# Side-chain replacements in a nanobody against an MmcQ-like protein

A surface crowded with charges of both signs is a difficult place to bind, because each charged group that is buried gives up water and needs a suitable partner in return. The site considered here, on an MmcQ-like protein from an unclassified Cellulomonas, is such a surface. It is mostly helical, with a few nonpolar side chains among aspartates, glutamates and arginines. All structures and binding effects described here are computed, and none has been measured.

Target sequence: MPGSAGTLSGVLDSVMGVTEDVDPAARRAHLHAVAMGLEWAELTHPFDATTAVYKVAGRMFALVGASAPYRLNVKVDPEDGAALRREFPTLLPGWHMDHRHWLTARLDDDEVPDQLLEELLVDSYRTVHANLSRRTRGLLAAGLWRPEPARVRRPREPRQPGGTTRR

Starting nanobody (VHH) sequence: QVQLVESGGGLVQAGGTLKLSCAASGSTSNILRMAWYRQAPGKQRELVASILRSGYAIYADSVKGRFTISKDNAENTLYLRMNSLKPEDTAVYYCKAVKAEYDGGEDYWGQGTQVTVSS

Computed backbone of the complex, before any changes:
């Protein structure tokens, strides 16, 4: 059962999902549809036949488990993630991932609204896509992106080892 | 290029109200998120409030219930309404925008606006 929307109460921002049982499988299916609607998103199964890993240009932006509790893992700004975990204590740092840059939501969690899960997924995609190199974004746009073969480490512009590289 | 200009800061007595504005101009079409930060003297810059694309607002614990972040998408203007101000809210308040760009997202910052809350 999806969360309720549009109750007759006067509190519009609290309508979603407040009075209905959460349906984790429906949430998983909806998040799958959202992810696959994102440009250049690819579904992969690198670990087993059922764990869904969503990638753009080979970089993961979301992982959704195939069995209960159906965890969604997304990339997040560390300060936003910390604040979100304070607001929603049932959200967790990244499950088996970088705790600062990943957030985990159980899809059976009735404290977290459906709309927030969708927005976190989309924000993760945009963050990962925005961090792709200009070359990779150009190859994506041209329909030519391929996983890179093994190669000699390429030189980088000098000055700032961790600094911005303009390409 | 994104330019951010904050306004609305000033001196106010404890318990007072201020409304900050951050007008974004330039290439604003792909802003991923906007946020308010603040930096008090001798302290690190800290998140005050952030707003996701859906309009979902995220607040630091110290301001929750007192501050409201909002965004006017038609005007590309971010707001922070600050009620029940306390002396510990004294800081320079900065607007931040994160824009999706090729070589990684860039953080754009405004010049800051001073908020001073007197006892």
């Amino acid at each position: 059962m999806p969360g309720s929307a549009g109750t007759l109460s006067g509190v519009l921002d609290s309508v979603m999902g407040v009075t209905e049982d959460v349906d984790p499988a429906a949430r998983r299916a909806h998040l799958h549809a959202v992810a696959m609607g994102l440009e250049w998103a690819e579904l992969t199964h690198p670990f087993d036949a059922t764990t869904a890993v969503y990638k753009v240009a080979g970089r993961m932006f979301a992982l959704v488990g195939a069995s209960a509790p159906y965890r969604l893992n997304v990339k997040v700004d560390p300060e936003d993630g910390a604040a979100l975990r304070r607001e929603f204590p049932t959200l967790l740092p990244g499950w088996h991932m970088d705790h600062r840059h990943w957030l985990t939501a159980r899809l059976d969690d009735d404290e977290v609204p459906d709309q927030l899960l969708e927005e976190l997924l989309v924000d993760s995609y945009r963050t990962v896509h925005a961090n792709l190199s200009r070359r990779t974004r150009g190859l994506l746009a041209a329909g030519l992106w391929r996983p890179e073969p093994a190669r000699v480490r390429r030189p980088r512009e000098p000055r700032q080892p961790g600094g911005t590289t303009r390409r | 290029q994104v330019q951010l200009v904050e306004s609305g800061g000033g001196l106010v007595q404890a318990g007072g109200t201020l409304k900050l504005s951050c007008a974004a101009s330039g290439s604003t079409s792909n802003i991923l998120r906007m946020a308010w930060y603040r930096q008090a003297p001798g302290k690190q810059r800290e998140l005050v409030a952030s707003i996701l694309r859906s309009g979902y607002a995220i607040y630091a614990d110290s301001v929750k219930g007192r501050f409201t972040i909002s965004k006017d998408n038609a005007e590309n203007t971010l707001y922070l309404r600050m009620n029940s101000l306390k002396p510990e809210d004294t800081a320079v308040y900065y607007c931040k925008a994160v824009k999706a760009e090729y070589d990684g997202g860039e953080d754009y910052w405004g010049q800051g606006t001073q908020v001073t809350v007197s006892s």

Residues are numbered sequentially along each chain, without an antibody numbering scheme. Each variant is made from, and compared with, the baseline, meaning the best design up to that point.

## 1. G105V

Binder G105, in CDR3, has no side chain and makes no steady contact with the target. With valine in its place, predicted affinity rises.

V105 packs against target A130 and N131, probably adding a small nonpolar contact where there was none. Elsewhere, binder K64 gains packing against target E87, while binder I58 leaves target A83 and binder D103 loses its salt bridge to target R137. G105V enters the baseline.

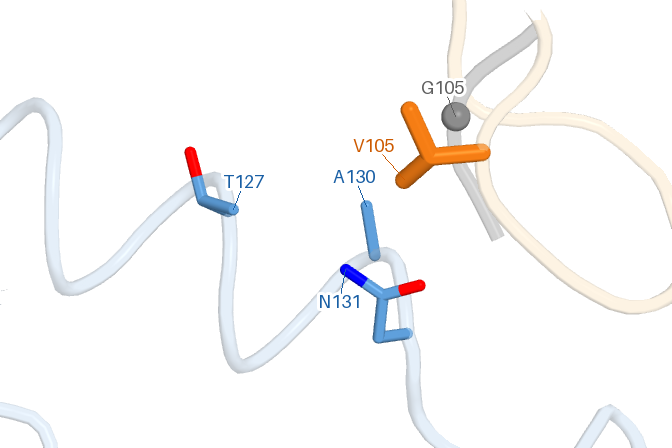
G105V beside target T127, A130 and N131, with the old side chain in gray, the new one in orange and target residues in blue. Only one of the repeated predictions is pictured each time, with dashes for its possible hydrogen bonds; the text counts only contacts that most of the models share.

## 2. L32I

In CDR1, binder L32 rests against target R126. Replacing it with its isomer isoleucine gives lower predicted affinity.

I32 only grazes target R126, T127 and A130. Isoleucine branches closer to the backbone than leucine does, which may make R126 harder to reach in this baseline. Leucine is retained.

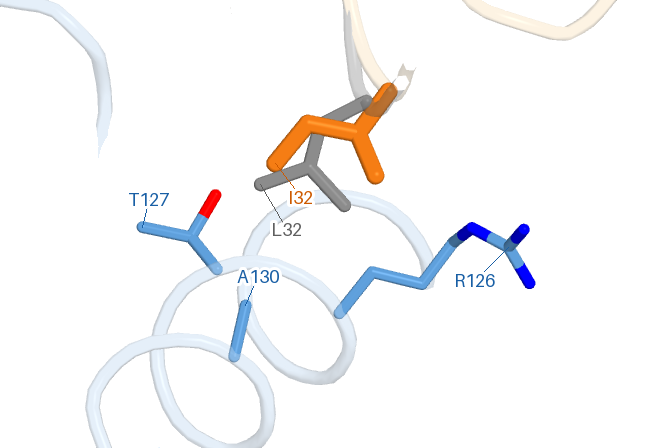
L32I with target R126, T127 and A130.

## 3. V105I

This replacement adds one carbon to binder V105, which packs against target A130 and N131. Predicted binding is greatly reduced.

The variant has no reliable pose, so its contacts cannot be read. Since valine is favored over both glycine and isoleucine, the space here may hold only a small side chain. V105 stays.

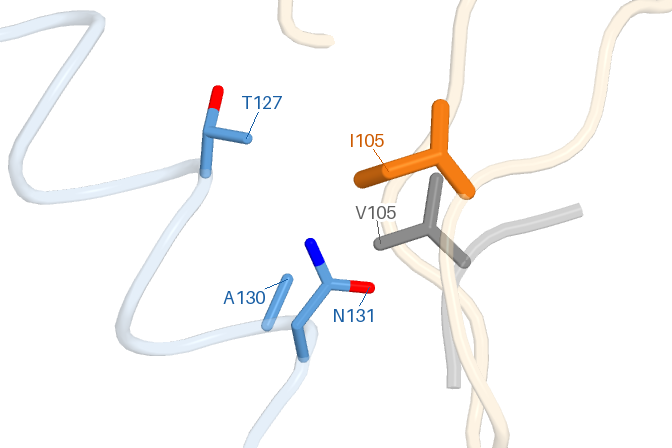
V105I with target T127, A130 and N131.

## 4. Y102K

Binder Y102, in CDR3, packs against target R134 and hydrogen-bonds to it, and also forms a backbone hydrogen bond with target R137. With lysine here, predicted binding is improved.

K102 keeps the packing and the backbone bond but loses the hydrogen bond to R134. The contacts do not explain the gain, particularly as lysine brings a positive charge toward target arginines. Y102K is carried forward.

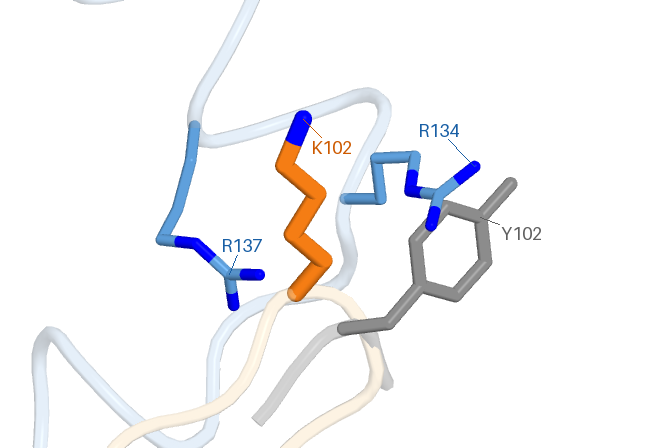
Y102K with target R134 and R137.

## 5. R53H

Binder R53, in CDR2, lies against target R126, placing like charges close together. Predicted affinity is higher with histidine.

H53 still packs against R126 and now hydrogen-bonds to it. Histidine is mostly uncharged at neutral pH, so it probably exchanges a repulsion for a favorable polar contact.

Other contacts shift as well. Binder R33 gives up its salt bridges to target D77 and D80 for a salt bridge to D123 and a hydrogen bond to T127. Binder S54 gains packing against target E119, and binder Y37 loses its hydrogen bond to target E79. The baseline becomes R53H/Y102K/G105V.

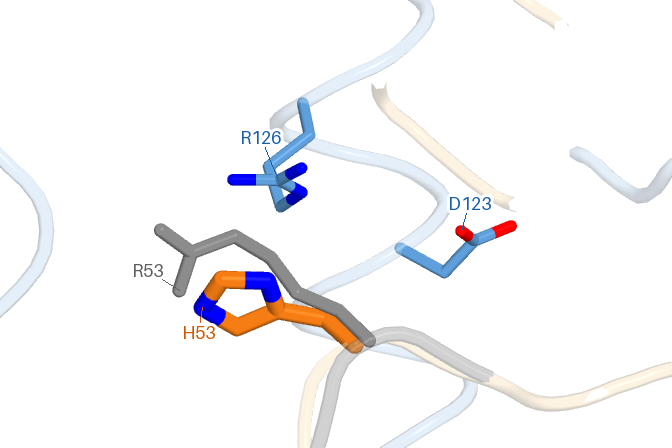
R53H with target D123 and R126.

## 6. K102Q

Binder K102 packs against the like-charged target R134 and has a backbone hydrogen bond with target R137. Neutral glutamine leaves predicted binding essentially unchanged.

Q102 preserves the packing and the backbone bond, and replaces the charge conflict with a hydrogen bond to R134. The repulsion therefore seems to cost little, perhaps because water screens it. The baseline keeps lysine.

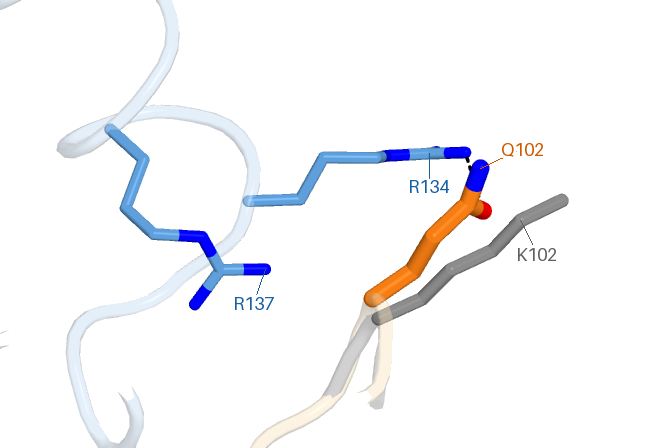
K102Q with target R134 and R137.

## 7. K102R

Arginine is next substituted for binder K102, alongside target R134 and R137. Predicted affinity stays about the same.

R102 reproduces the contacts of lysine, including the close approach of like charges. Lysine, glutamine and arginine are all long and flexible, and that shared character may matter more here than charge. The replacement is not adopted.

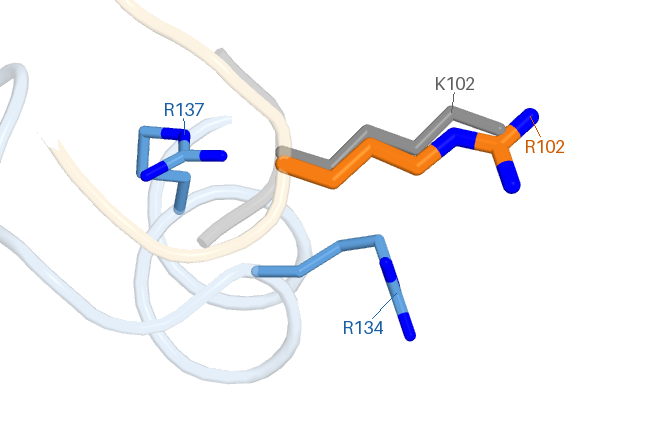
K102R with target R134 and R137.

## 8. L32I

L32I is applied again, in a baseline where binder L32 packs against target R126 and A130 and has a backbone hydrogen bond with R126. This time predicted binding is about the same.

I32 touches only A130, and the backbone bond between binder I31 and target R126 is also lost. Binder R33 returns from target D123 and T127 to D77 and D80, and binder Y37 regains its hydrogen bond to target E79. These gains may offset the losses. The contrast with variant 2 suggests that the cost of a replacement depends on the surrounding sequence. L32 remains.

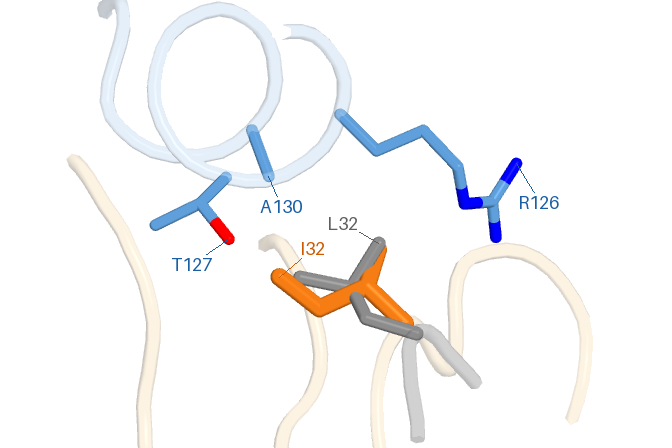
L32I in the R53H/Y102K/G105V background, with target R126, T127 and A130.

## 9. I58N

Binder I58, in CDR2, packs against target D80 and L84. When it becomes asparagine, predicted affinity falls sharply.

No dependable pose emerges. A short polar amide is probably a poor substitute for a hydrocarbon side chain against L84, and the baseline keeps isoleucine.

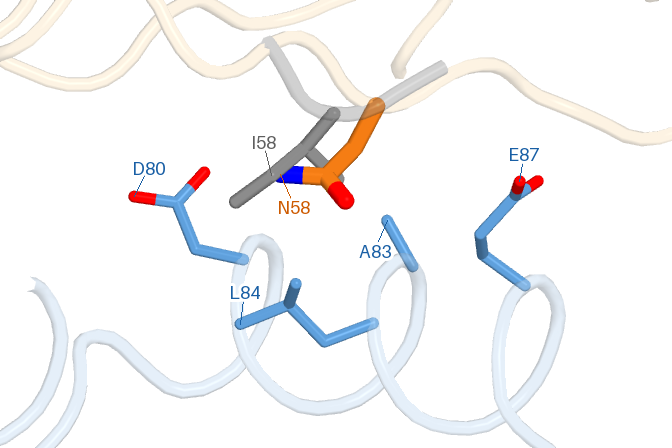
I58N with target D80, A83, L84 and E87.

## 10. Y56I

The CDR2 residue Y56 spans target Q115, L116 and E119 and forms a backbone hydrogen bond with E119. Predicted affinity is far lower with isoleucine.

The model cannot place this variant with confidence. Nonpolar character alone appears insufficient, possibly because a compact branched chain cannot cover the same surface as a flat ring. Tyrosine is kept.

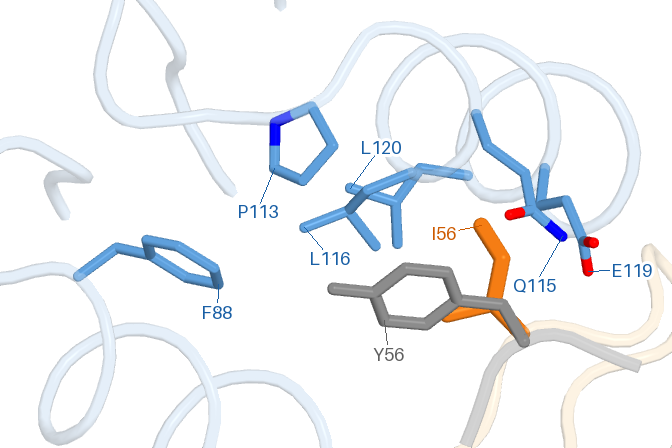
Y56I laid onto the baseline pose, with target F88, P113, Q115, L116, E119 and L120.

## 11. L32D

Aspartate introduces a negative charge at binder L32, which packs against target R126 and A130. Predicted binding is strongly reduced.

D32 makes only marginal contact with either residue and forms no salt bridge to R126. Binder I31 and S54 lose their backbone bonds with target R126 and E119, respectively, and binder R33 loses its bond to target T127. New links from binder R33, Y37 and H53 to target D80, E79 and D123, respectively, evidently do not compensate.

Given that isoleucine is better tolerated, this position probably needs nonpolar packing more than an opposite charge. The baseline is unaltered.

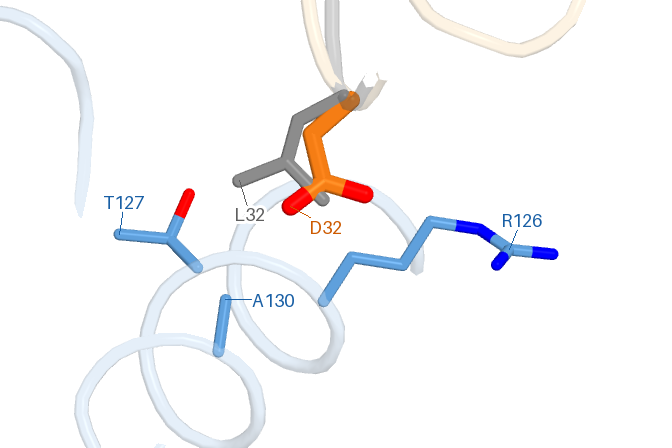
L32D with target R126, T127 and A130.

## 12. Y56V

Valine shortens binder Y56, whose contacts are target Q115, L116 and E119. The result is a steep fall in predicted affinity.

V56 packs against E119 alone. The backbone bonds with E119 from binder positions 55 and 56 disappear, although binder S54 gains a hydrogen bond to it. Loss of the contact with Q115 and L116 is a likely cause, and the replacement is discarded.

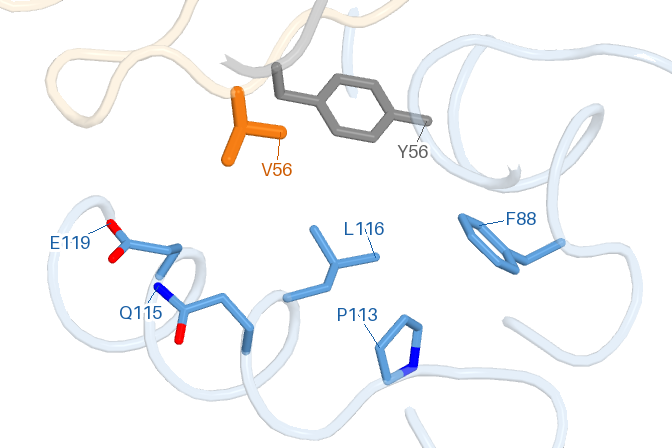
Y56V with target F88, P113, Q115, L116 and E119.

## 13. Y56N

Here asparagine takes the place of binder Y56 and its ring against target Q115, L116 and E119. Predicted affinity is much lower.

The nanobody adopts a different pose, in which N56 hydrogen-bonds to target D80. The shift suggests that the tyrosine helps fix the orientation of the whole binder, which a small polar group cannot do. Y56 stays.

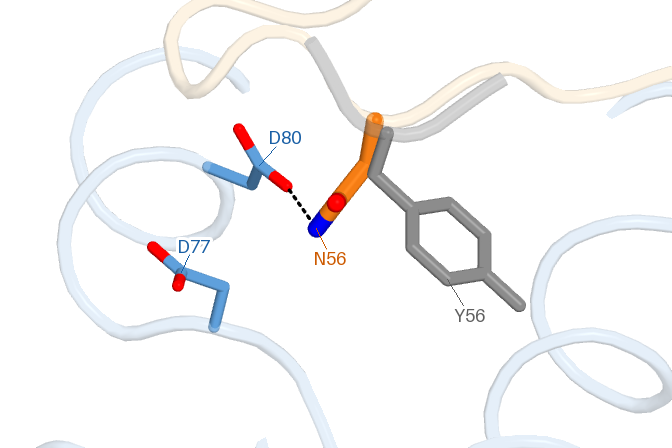
Y56N with target D77 and D80, with the baseline binder laid onto the variant's pose.

## 14. I58M

Methionine is a longer, unbranched replacement for binder I58, which contacts target D80 and L84. Predicted binding is reduced by a wide margin.

The pose is too uncertain to interpret. Because methionine is also nonpolar, the preference for isoleucine probably reflects shape as well as hydrophobicity. The replacement is not kept.

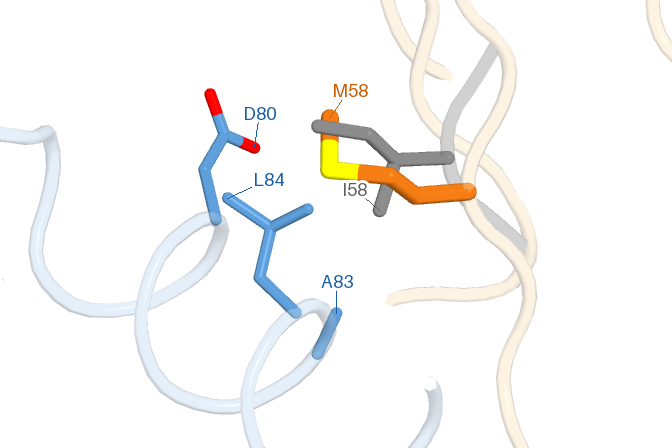
I58M with target D80, A83 and L84.

## 15. I58V

Valine removes one carbon from binder I58, next to target D80 and L84, while preserving its branch point. Predicted affinity falls, though less than with asparagine or methionine.

V58 holds the contact with L84 but no longer packs against D80. Binder R33 gains salt bridges to target D77 and D80 and loses its bond to T127. Binder Y37 regains its bond to target E79, and binder K96 loses a salt bridge to D77. A branched nonpolar chain seems to support the pose, with the extra carbon of isoleucine completing the fit. I58 is retained.

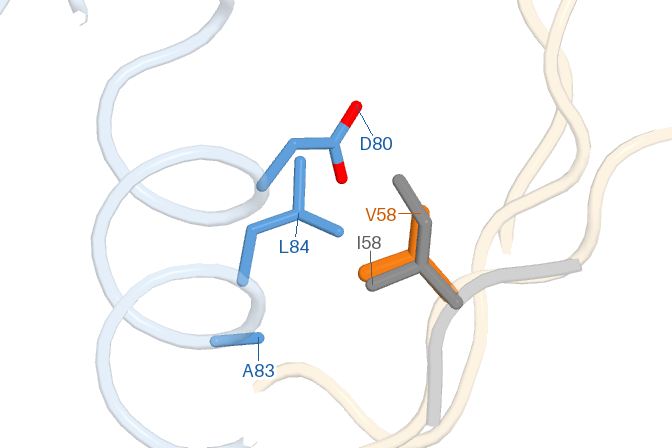
I58V with target D80, A83 and L84.

## 16. S54R

Binder S54, in CDR2, packs against target E119 and has a backbone hydrogen bond with it. With arginine, predicted binding shows no clear change.

R54 keeps both contacts and adds a salt bridge to target E118. Binder R33 again moves from target D123 and T127 to D77 and D80, binder Y37 bonds to target E79, and binder K96 loses its pairing with D77. The new bridge may be too exposed to add much, or the rearrangement may cancel it. Serine remains in the baseline.

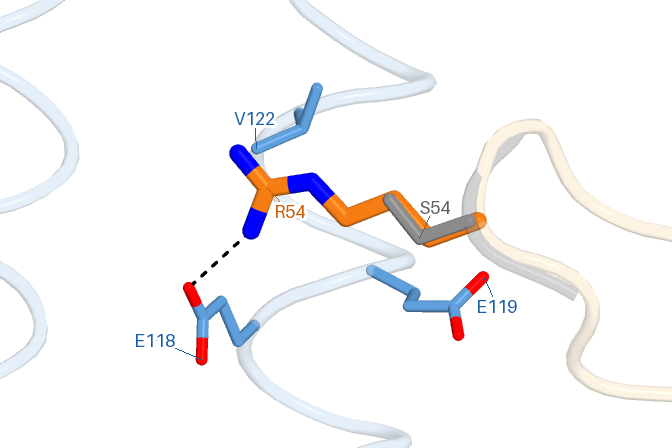
S54R with target E118, E119 and V122.

## 17. Y56P

Proline replaces binder Y56, which packs against target Q115, L116 and E119 and shares a backbone hydrogen bond with E119. Predicted affinity drops substantially.

No credible pose is found. Proline lacks both the aromatic ring and a backbone NH, and it restricts the shape of the loop, so any of these could contribute. The baseline stands.

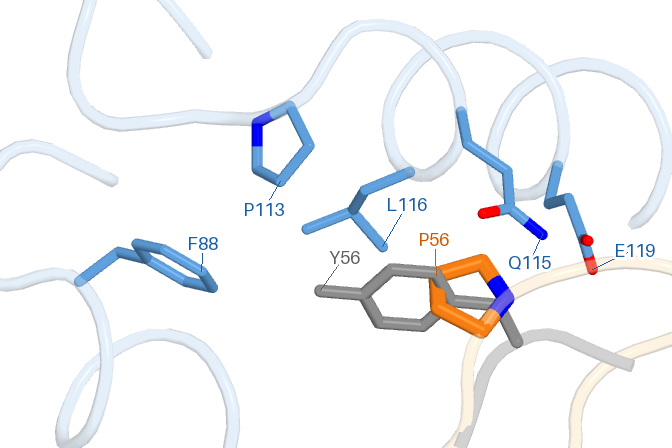
Y56P laid onto the baseline pose, with target F88, P113, Q115, L116 and E119.

## The resulting design

The best design overall is R53H/Y102K/G105V. Its predicted affinity is far higher than that of the starting nanobody, and its interface is modelled with confidence.

Final sequence: QVQLVESGGGLVQAGGTLKLSCAASGSTSNILRMAWYRQAPGKQRELVASILHSGYAIYADSVKGRFTISKDNAENTLYLRMNSLKPEDTAVYYCKAVKAEKDGVEDYWGQGTQVTVSS

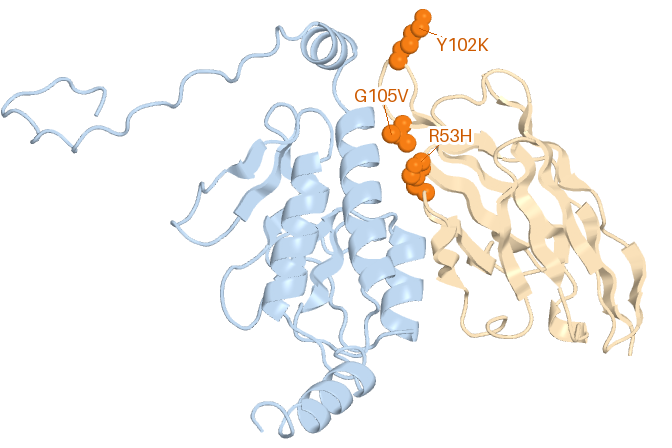
The whole final complex, with the target in pale blue, the binder in pale orange and the side chains that differ from the start as orange spheres.

## What the target asks of a binder

The predictions favor closely fitted packing at a few binder positions. In CDR2, they favor tyrosine at 56, across target Q115, L116 and E119, and isoleucine at 58, against target D80 and L84. Every replacement tried at these positions lowers predicted affinity. Against target A130, they favor valine at 105 and leucine at 32, where isoleucine is at best equivalent.

Polar positions appear more forgiving. Histidine is favored over arginine at binder position 53, facing target R126. Position 102 accepts lysine, glutamine or arginine, and position 54 accepts serine or arginine. Binder R33 can pair with either target D123 or D77 and D80. Framework residues Y37, L47 and K64 contact target E79 or E87, but were not varied.

The predictions argue against smaller, non-aromatic residues at 56, a polar or reshaped side chain at 58, aspartate at 32 and enlarging valine to isoleucine at 105. Although this target is highly charged, adding an opposite charge at 32 or 54 brings no predicted gain.